Designing a minibinder against anhydro-N-acetylmuramic acid kinase

The target was anhydro-N-acetylmuramic acid kinase from Mergibacter septicus.

Target sequence: MNKRLLLLLEQLEATMQRLDIWQIDSPSFDALSSTQPFALDHLTATEWLQWIFIPKLRGLATQKQPLPSKIAVTPYLEEACKERDYLAELLPAVAAIETFLLSASNPEDEV

Starting binder: SEEFRRRLEELRGASDETYEFYRTLYGPRMAAARRRGDDEAYRELRREKKELLRFVEEEKRRR

In silico complex, binder last:
Amino acid sequence: MNKRLLLLLEQLEATMQRLDIWQIDSPSFDALSSTQPFALDHLTATEWLQWIFIPKLRGLATQKQPLPSKIAVTPYLEEACKERDYLAELLPAVAAIETFLLSASNPEDEV
Amino acid sequence: SEEFRRRLEELRGASDETYEFYRTLYGPRMAAARRRGDDEAYRELRREKKELLRFVEEEKRRR
Repeated sequence: MNKRLLLLLEQLEATMQRLDIWQIDSPSFDALSSTQPFALDHLTATEWLQWIFIPKLRGLATQKQPLPSKIAVTPYLEEACKERDYLAELLPAVAAIETFLLSASNPEDEV
Repeated sequence: SEEFRRRLEELRGASDETYEFYRTLYGPRMAAARRRGDDEAYRELRREKKELLRFVEEEKRRR
């Protein structure tokens, strides 16, 4: 259900704003265009969430495009943000999206 | 991998935005594998990314 995914994305955005990790000014276009395997030396984990993950997934949800069932990004966040005090609130918000995508595919394929 | 291949078939006919989103997931996954020292997982993810890019190129040719 795309409405549910859009709600979860809004909740993630609101969580990041409440935690004061939501940026007003975008990173440079060089950092954003460097999405190669090691582009993370140009973007922090929270920048990647804000400027890459959220807008791209929101775009898919609004266009009714096939959604991935397994995105598995929470291990990356745990490692990249493991010493940050906001991780305890950030991680569940992202995990809710992962769980929704996984459950949307699992109930239909149960045999 | 056959599971990966099956998921590529589910992507057949998808938009360029969908393909781009799938591609962006490999960055974080590969970085996590690198940080934990899991070279085998890193190489598998790198291979999957290359196959996704090849699949996308073929889909654009079929349009």

All structures and outcomes described here were predicted by computation, and none was measured.

The first variant combined A14M, in a binder loop, with Y22F, in the second helix. Neither old residue had reliable contacts, because the starting design could not be placed confidently on the target. The variant was predicted to be a poorer binder. It too lacked a dependable placement, so contacts could not explain the difference, and the start remained the working design.

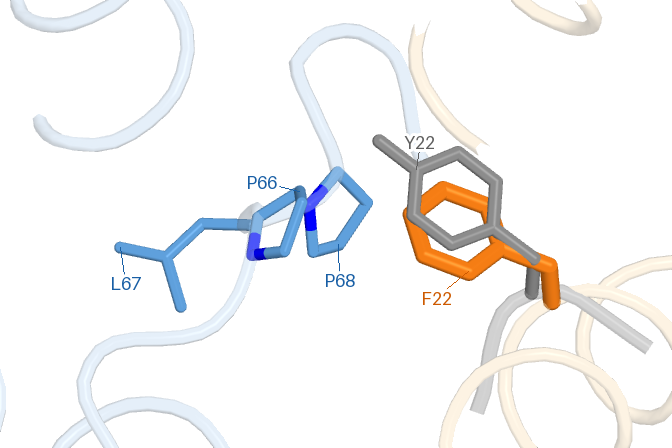
Y22F near target Pro66, Leu67 and Pro68, with the old side chain gray, the new one orange and target residues blue. Each close-up shows one of several predicted models, with close polar atoms joined by dashes; some don't hold up in repeat predictions, and the text doesn't count them.

R7F replaced an arginine in the binder's first helix, likewise without known contacts. Taken alone, it was expected to leave binding about as tight as before. The aromatic ring brought no settled binding position, and the substitution was dropped.

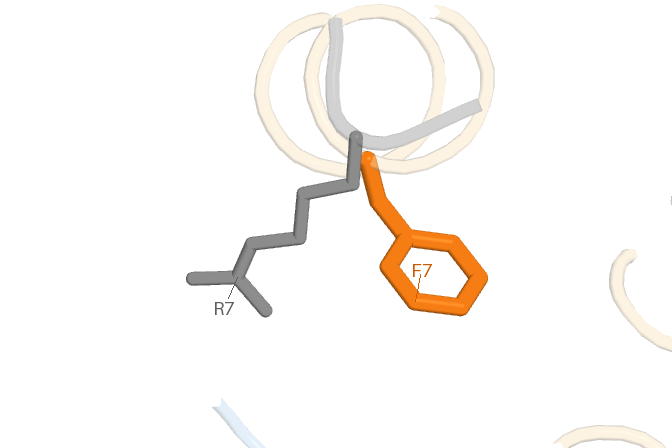
R7F, with the old binder overlaid on the new pose and no target residue near enough to show.

T24D and R35L changed two residues of the second helix, neither with an established partner. With these substitutions, the complex was predicted to form more readily. A confident arrangement emerged: binder Asp24 lay against target Ile52 and formed a salt bridge with Lys56, while binder Leu35 rested on target Glu79. Pairing opposite charges and adding a nonpolar surface may both have helped fix the helix in place. The pair became part of the working design.

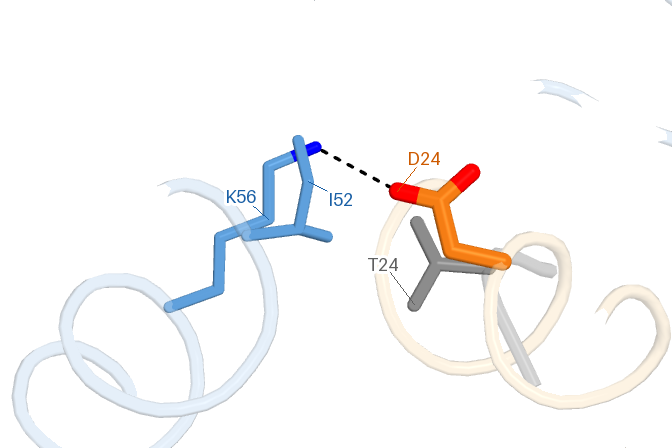
T24D with target Ile52 and Lys56.

F21H came with A31G. Binder Phe21 had nestled among target Phe53, Lys56, Leu57, Leu60 and Pro68, and binder Ala31 had touched target Tyr76. In the model, this variant engaged the target far less strongly than the working design and lost its defined position. Histidine is smaller and more polar than phenylalanine, probably a poor match for this greasy pocket, while glycine removes a methyl group and can loosen a helix.

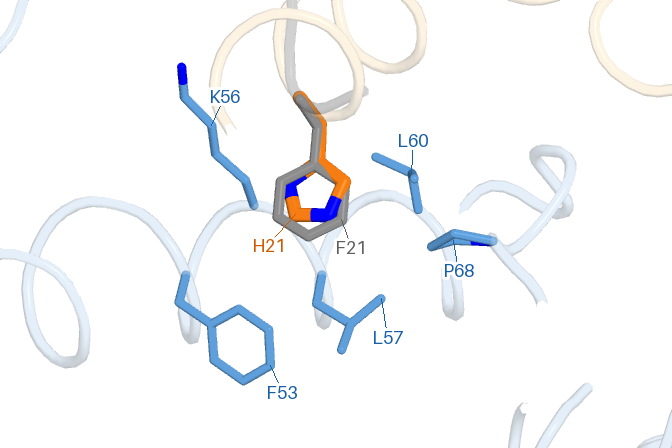
F21H overlaid on the earlier pose, with target Phe53, Lys56, Leu57, Leu60 and Pro68.

L11Y and F21K altered binder Leu11, which leaned on target Pro66 from the first helix, and the same pocket-filling Phe21. With both installed, the binder was predicted to be greatly inferior. No reliable complex remained. Lysine would bring a positive charge among nonpolar side chains and near target Lys56, a plausible cause, although the bulkier Tyr11 could have contributed.

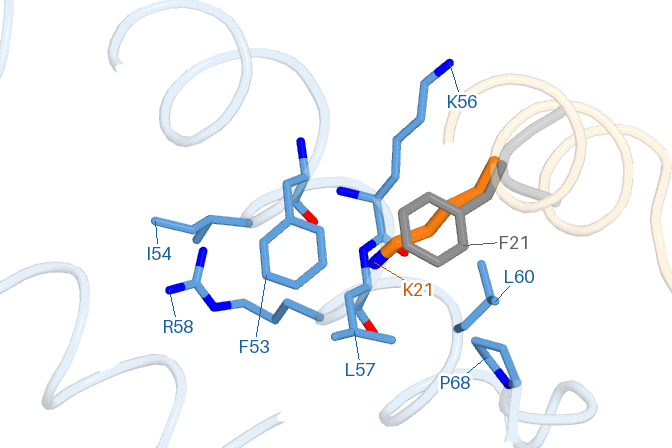
F21K overlaid on the earlier pose, with target residues including Phe53, Lys56, Leu57 and Leu60.

F21Y was paired with L35F, changing the binder's pocket residue and the leucine resting on target Glu79. The prediction was a much poorer binder, with no trustworthy placement. Tyrosine adds only a hydroxyl, but burying that group without a hydrogen-bond partner is costly. The larger ring at position 35 might also have fitted badly.

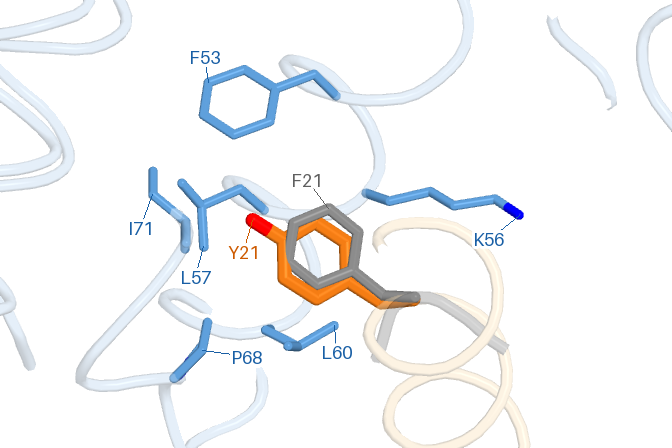
F21Y overlaid on the earlier pose, with target Phe53, Lys56, Leu57, Leu60, Pro68 and Ile71.

A14H and A32E replaced two binder alanines: Ala14 against target Pro66, and Ala32 against target Pro75 and Tyr76. Together they were expected to make binding far less tight, and the model no longer settled on a position. Glu32 would put a negative charge on a nonpolar patch near target Glu79, which may have repelled it. Histidine may also have crowded the loop contact.

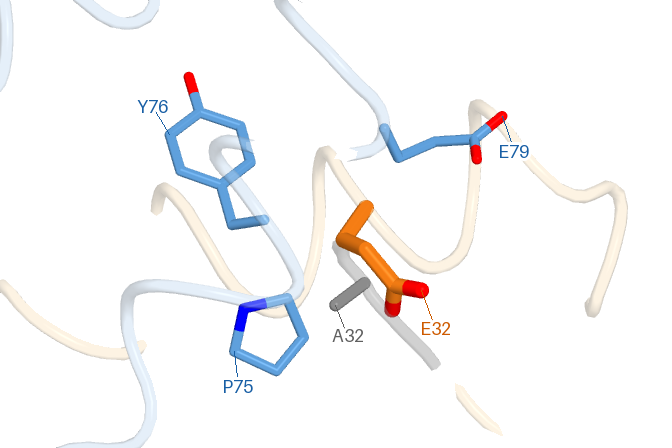
A32E with target Pro75, Tyr76 and Glu79.

D24Y and L25K changed neighbors in the second helix. Binder Asp24 had contacted target Ile52 and Lys56, and binder Leu25 had covered target Pro68 and Ile71. The complex was predicted to form much less readily, and its geometry became uncertain. Giving up a salt bridge and putting charge in place of a hydrophobic contact could each account for this.

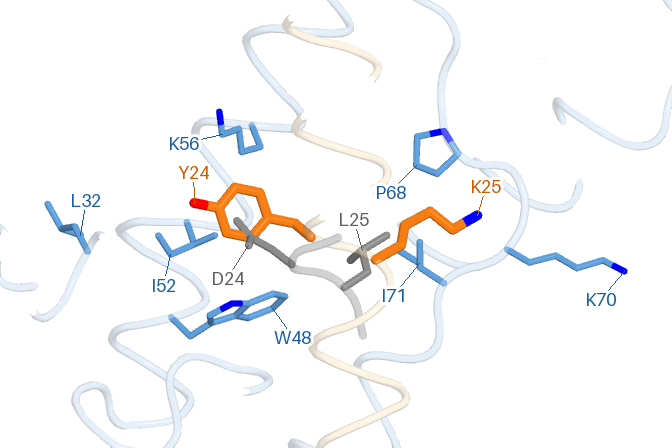
D24Y and L25K, with target residues including Trp48, Ile52, Lys56, Pro68 and Ile71.

A31M lengthened the binder side chain touching target Tyr76. This variant engaged the target about as strongly as the working design in the model. Met31 touched the same tyrosine and found no new partner, suggesting room for extra length but little use for it. Alanine was retained.

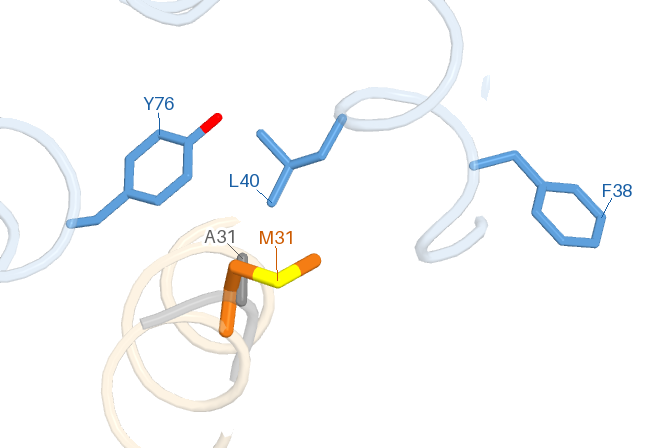
A31M with target Phe38, Leu40 and Tyr76.

T18I accompanied F21Y. Binder Thr18 had touched target Leu60 and hydrogen-bonded to Gln65, beside the pocket holding binder Phe21. With these installed, the binder was predicted to be far inferior and could not be positioned reliably. Isoleucine cannot make threonine's side-chain hydrogen bond. Still, Tyr21 had now fared badly with two different companions, which cast suspicion on its hydroxyl without isolating it.

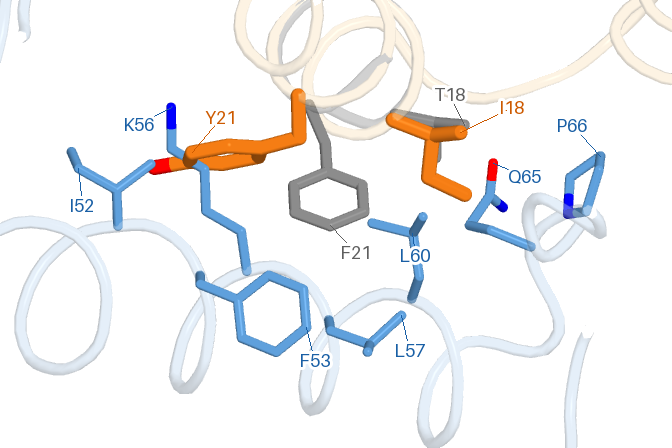
T18I and F21Y overlaid on the earlier pose, with target residues including Phe53, Leu57, Leu60 and Gln65.

S15L was combined with Y42L. Binder Ser15, in the loop, had hydrogen-bonded to target Gln65 through both backbone and side chain, whereas Tyr42, in the binder's third helix, had no consistent target contact. The result was a much poorer predicted binder, with no clear docking position. Losing the serine hydroxyl offered the more direct explanation, though Tyr42 might have supported the binder's own fold.

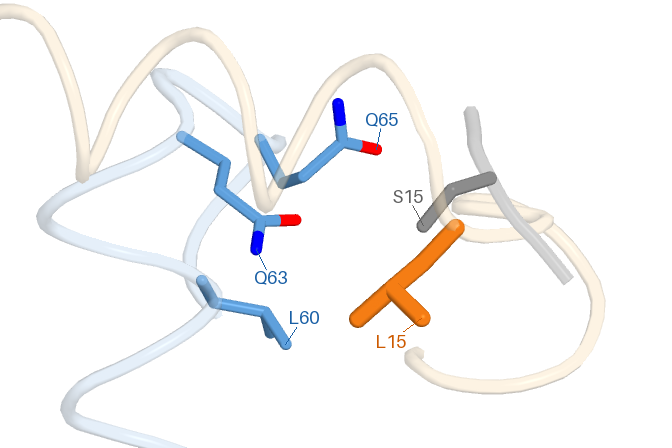
S15L overlaid on the earlier pose, with target Leu60, Gln63 and Gln65.

E10A shortened a residue in the binder's first helix that only grazed target Pro66. Taken alone, it was expected to bind about as tightly as the working design. Ala10 still just brushed the proline, and binder Leu25 picked up target Trp48. Position 10 seemed too peripheral to matter much, and the substitution was not kept.

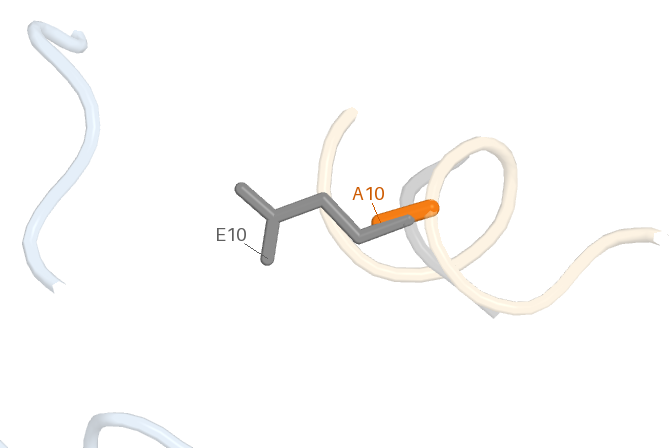
E10A, with no target residue close enough to show.

A31M returned with R34K. Binder Ala31 had touched target Tyr76, while binder Arg34 had no lasting partner on the target. The complex was predicted to form about as readily as before. Met31 again met Tyr76, and Lys34 kept the positive charge without gaining a contact. With little apparently changed at the interface, the working design stayed as it was.

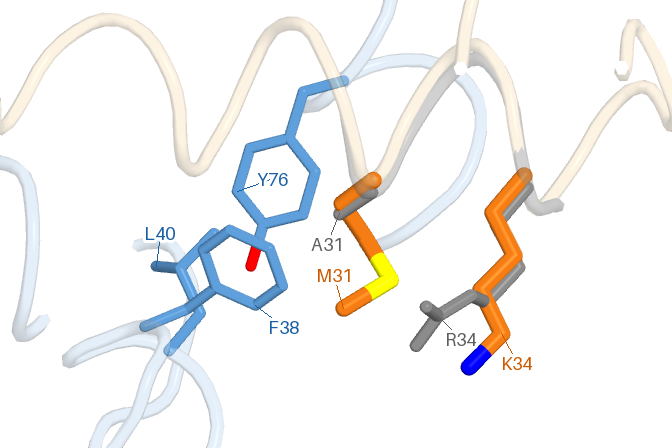
A31M and R34K, with target Phe38, Leu40 and Tyr76.

R23K and A32L came next. Binder Arg23 had sat near the like charge of target Lys56, and binder Ala32 against target Pro75 and Tyr76. The modelled variant engaged the target more strongly than the working design. Lys23 made no regular contact, while Leu32 kept both of alanine's partners and reached target Glu79. Binder Asp24 also packed against target Lys56, and binder Leu35 against target Tyr76 and Ala80. In exchange, binder Pro28 lost target Val73, and binder Arg29 lost a hydrogen bond to the backbone of target Ile71. Reduced repulsion, fuller packing or both probably outweighed those losses, and both substitutions were carried forward.

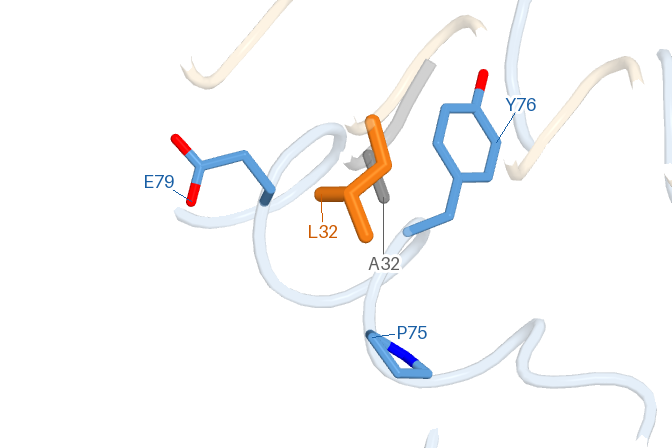
A32L with target Pro75, Tyr76 and Glu79.

G27F placed a ring in the second helix where glycine had made no steady target contact. With it installed, the binder was predicted to be superior. Phe27 reached target Ala39, Leu40, Leu43, Trp48 and Tyr76, apparently filling a hydrophobic hollow that glycine had left empty. Binder Pro28 regained target Val73, and binder Arg34 and Tyr42 now met target Leu40. This gain could be credited to a single substitution, which joined the working design.

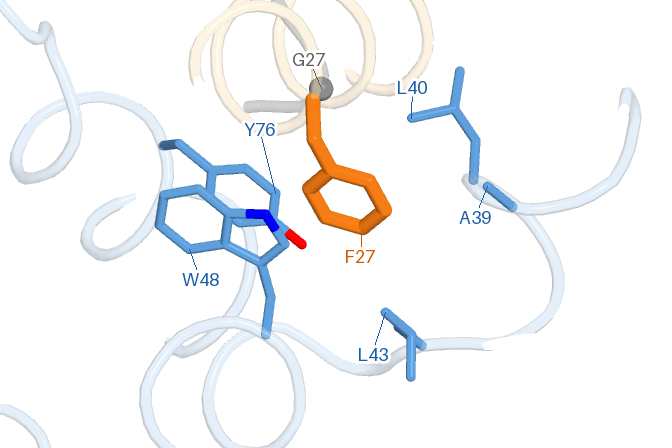
G27F with target Ala39, Leu40, Leu43, Trp48 and Tyr76.

R29M was tried with A31M. Binder Arg29 had lain against target Ala72, and binder Ala31 against target Tyr76. The prediction was a poorer binder than the working design. Met29 scarcely reached Ala72. Met31 added target Asp41 and binder Thr18 gained target Leu60, but binder Arg34 and Tyr42 lost target Leu40, and binder Asp24 lost its packing against target Lys56. Since A31M had been neutral earlier, R29M was a natural suspect, but Met31 might have fitted differently with Phe27 present. Neither was kept.

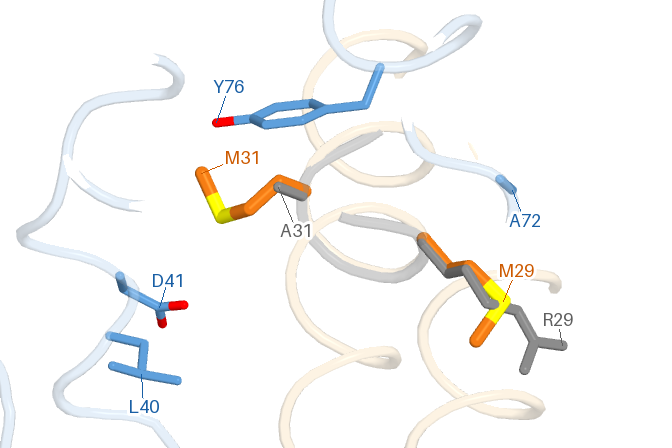
R29M and A31M, with target Leu40, Asp41, Ala72 and Tyr76.

The best design carried R23K, T24D, G27F, A32L and R35L. It had a confidently modelled interface and was predicted to bind far better than the start.

Final binder: SEEFRRRLEELRGASDETYEFYKDLYFPRMALARLRGDDEAYRELRREKKELLRFVEEEKRRR

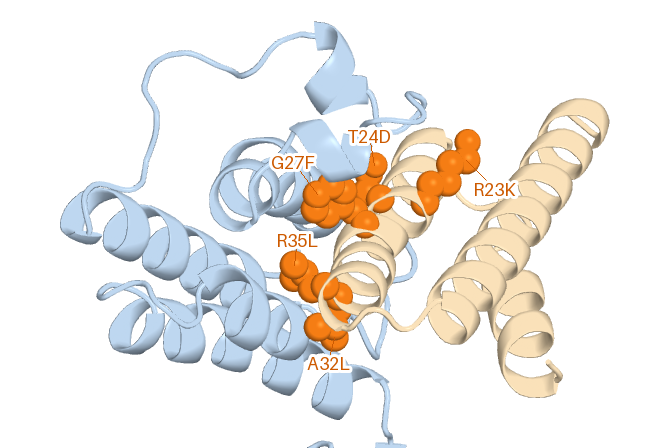
The whole final complex, with the target pale blue, the binder pale orange and side chains differing from the start as orange spheres.

For this target, the predictions favored a binder helix with a hydrophobic face anchored by two phenylalanines: Phe21 in the pocket around target Phe53, Leu57 and Leu60, and Phe27 beside target Leu40, Trp48 and Tyr76. Leucines suited binder position 25, against target Pro68 and Ile71, and positions 32 and 35, along target Tyr76 and Glu79. Alanine sufficed at binder position 31. The favored polar contacts were an acidic residue at binder position 24 for target Lys56, and small hydroxyl-bearing residues at 15 and 18 for target Gln65.

The predictions argued against polar or charged replacements for binder Phe21, even tyrosine, against charge at positions 25 and 32, and against trading the hydrogen bonds and salt bridge for bulk. Arginine at binder position 23, near target Lys56, may also be worth avoiding. These cautions came from paired substitutions, so each is less certain than the predicted benefit of filling the space at position 27.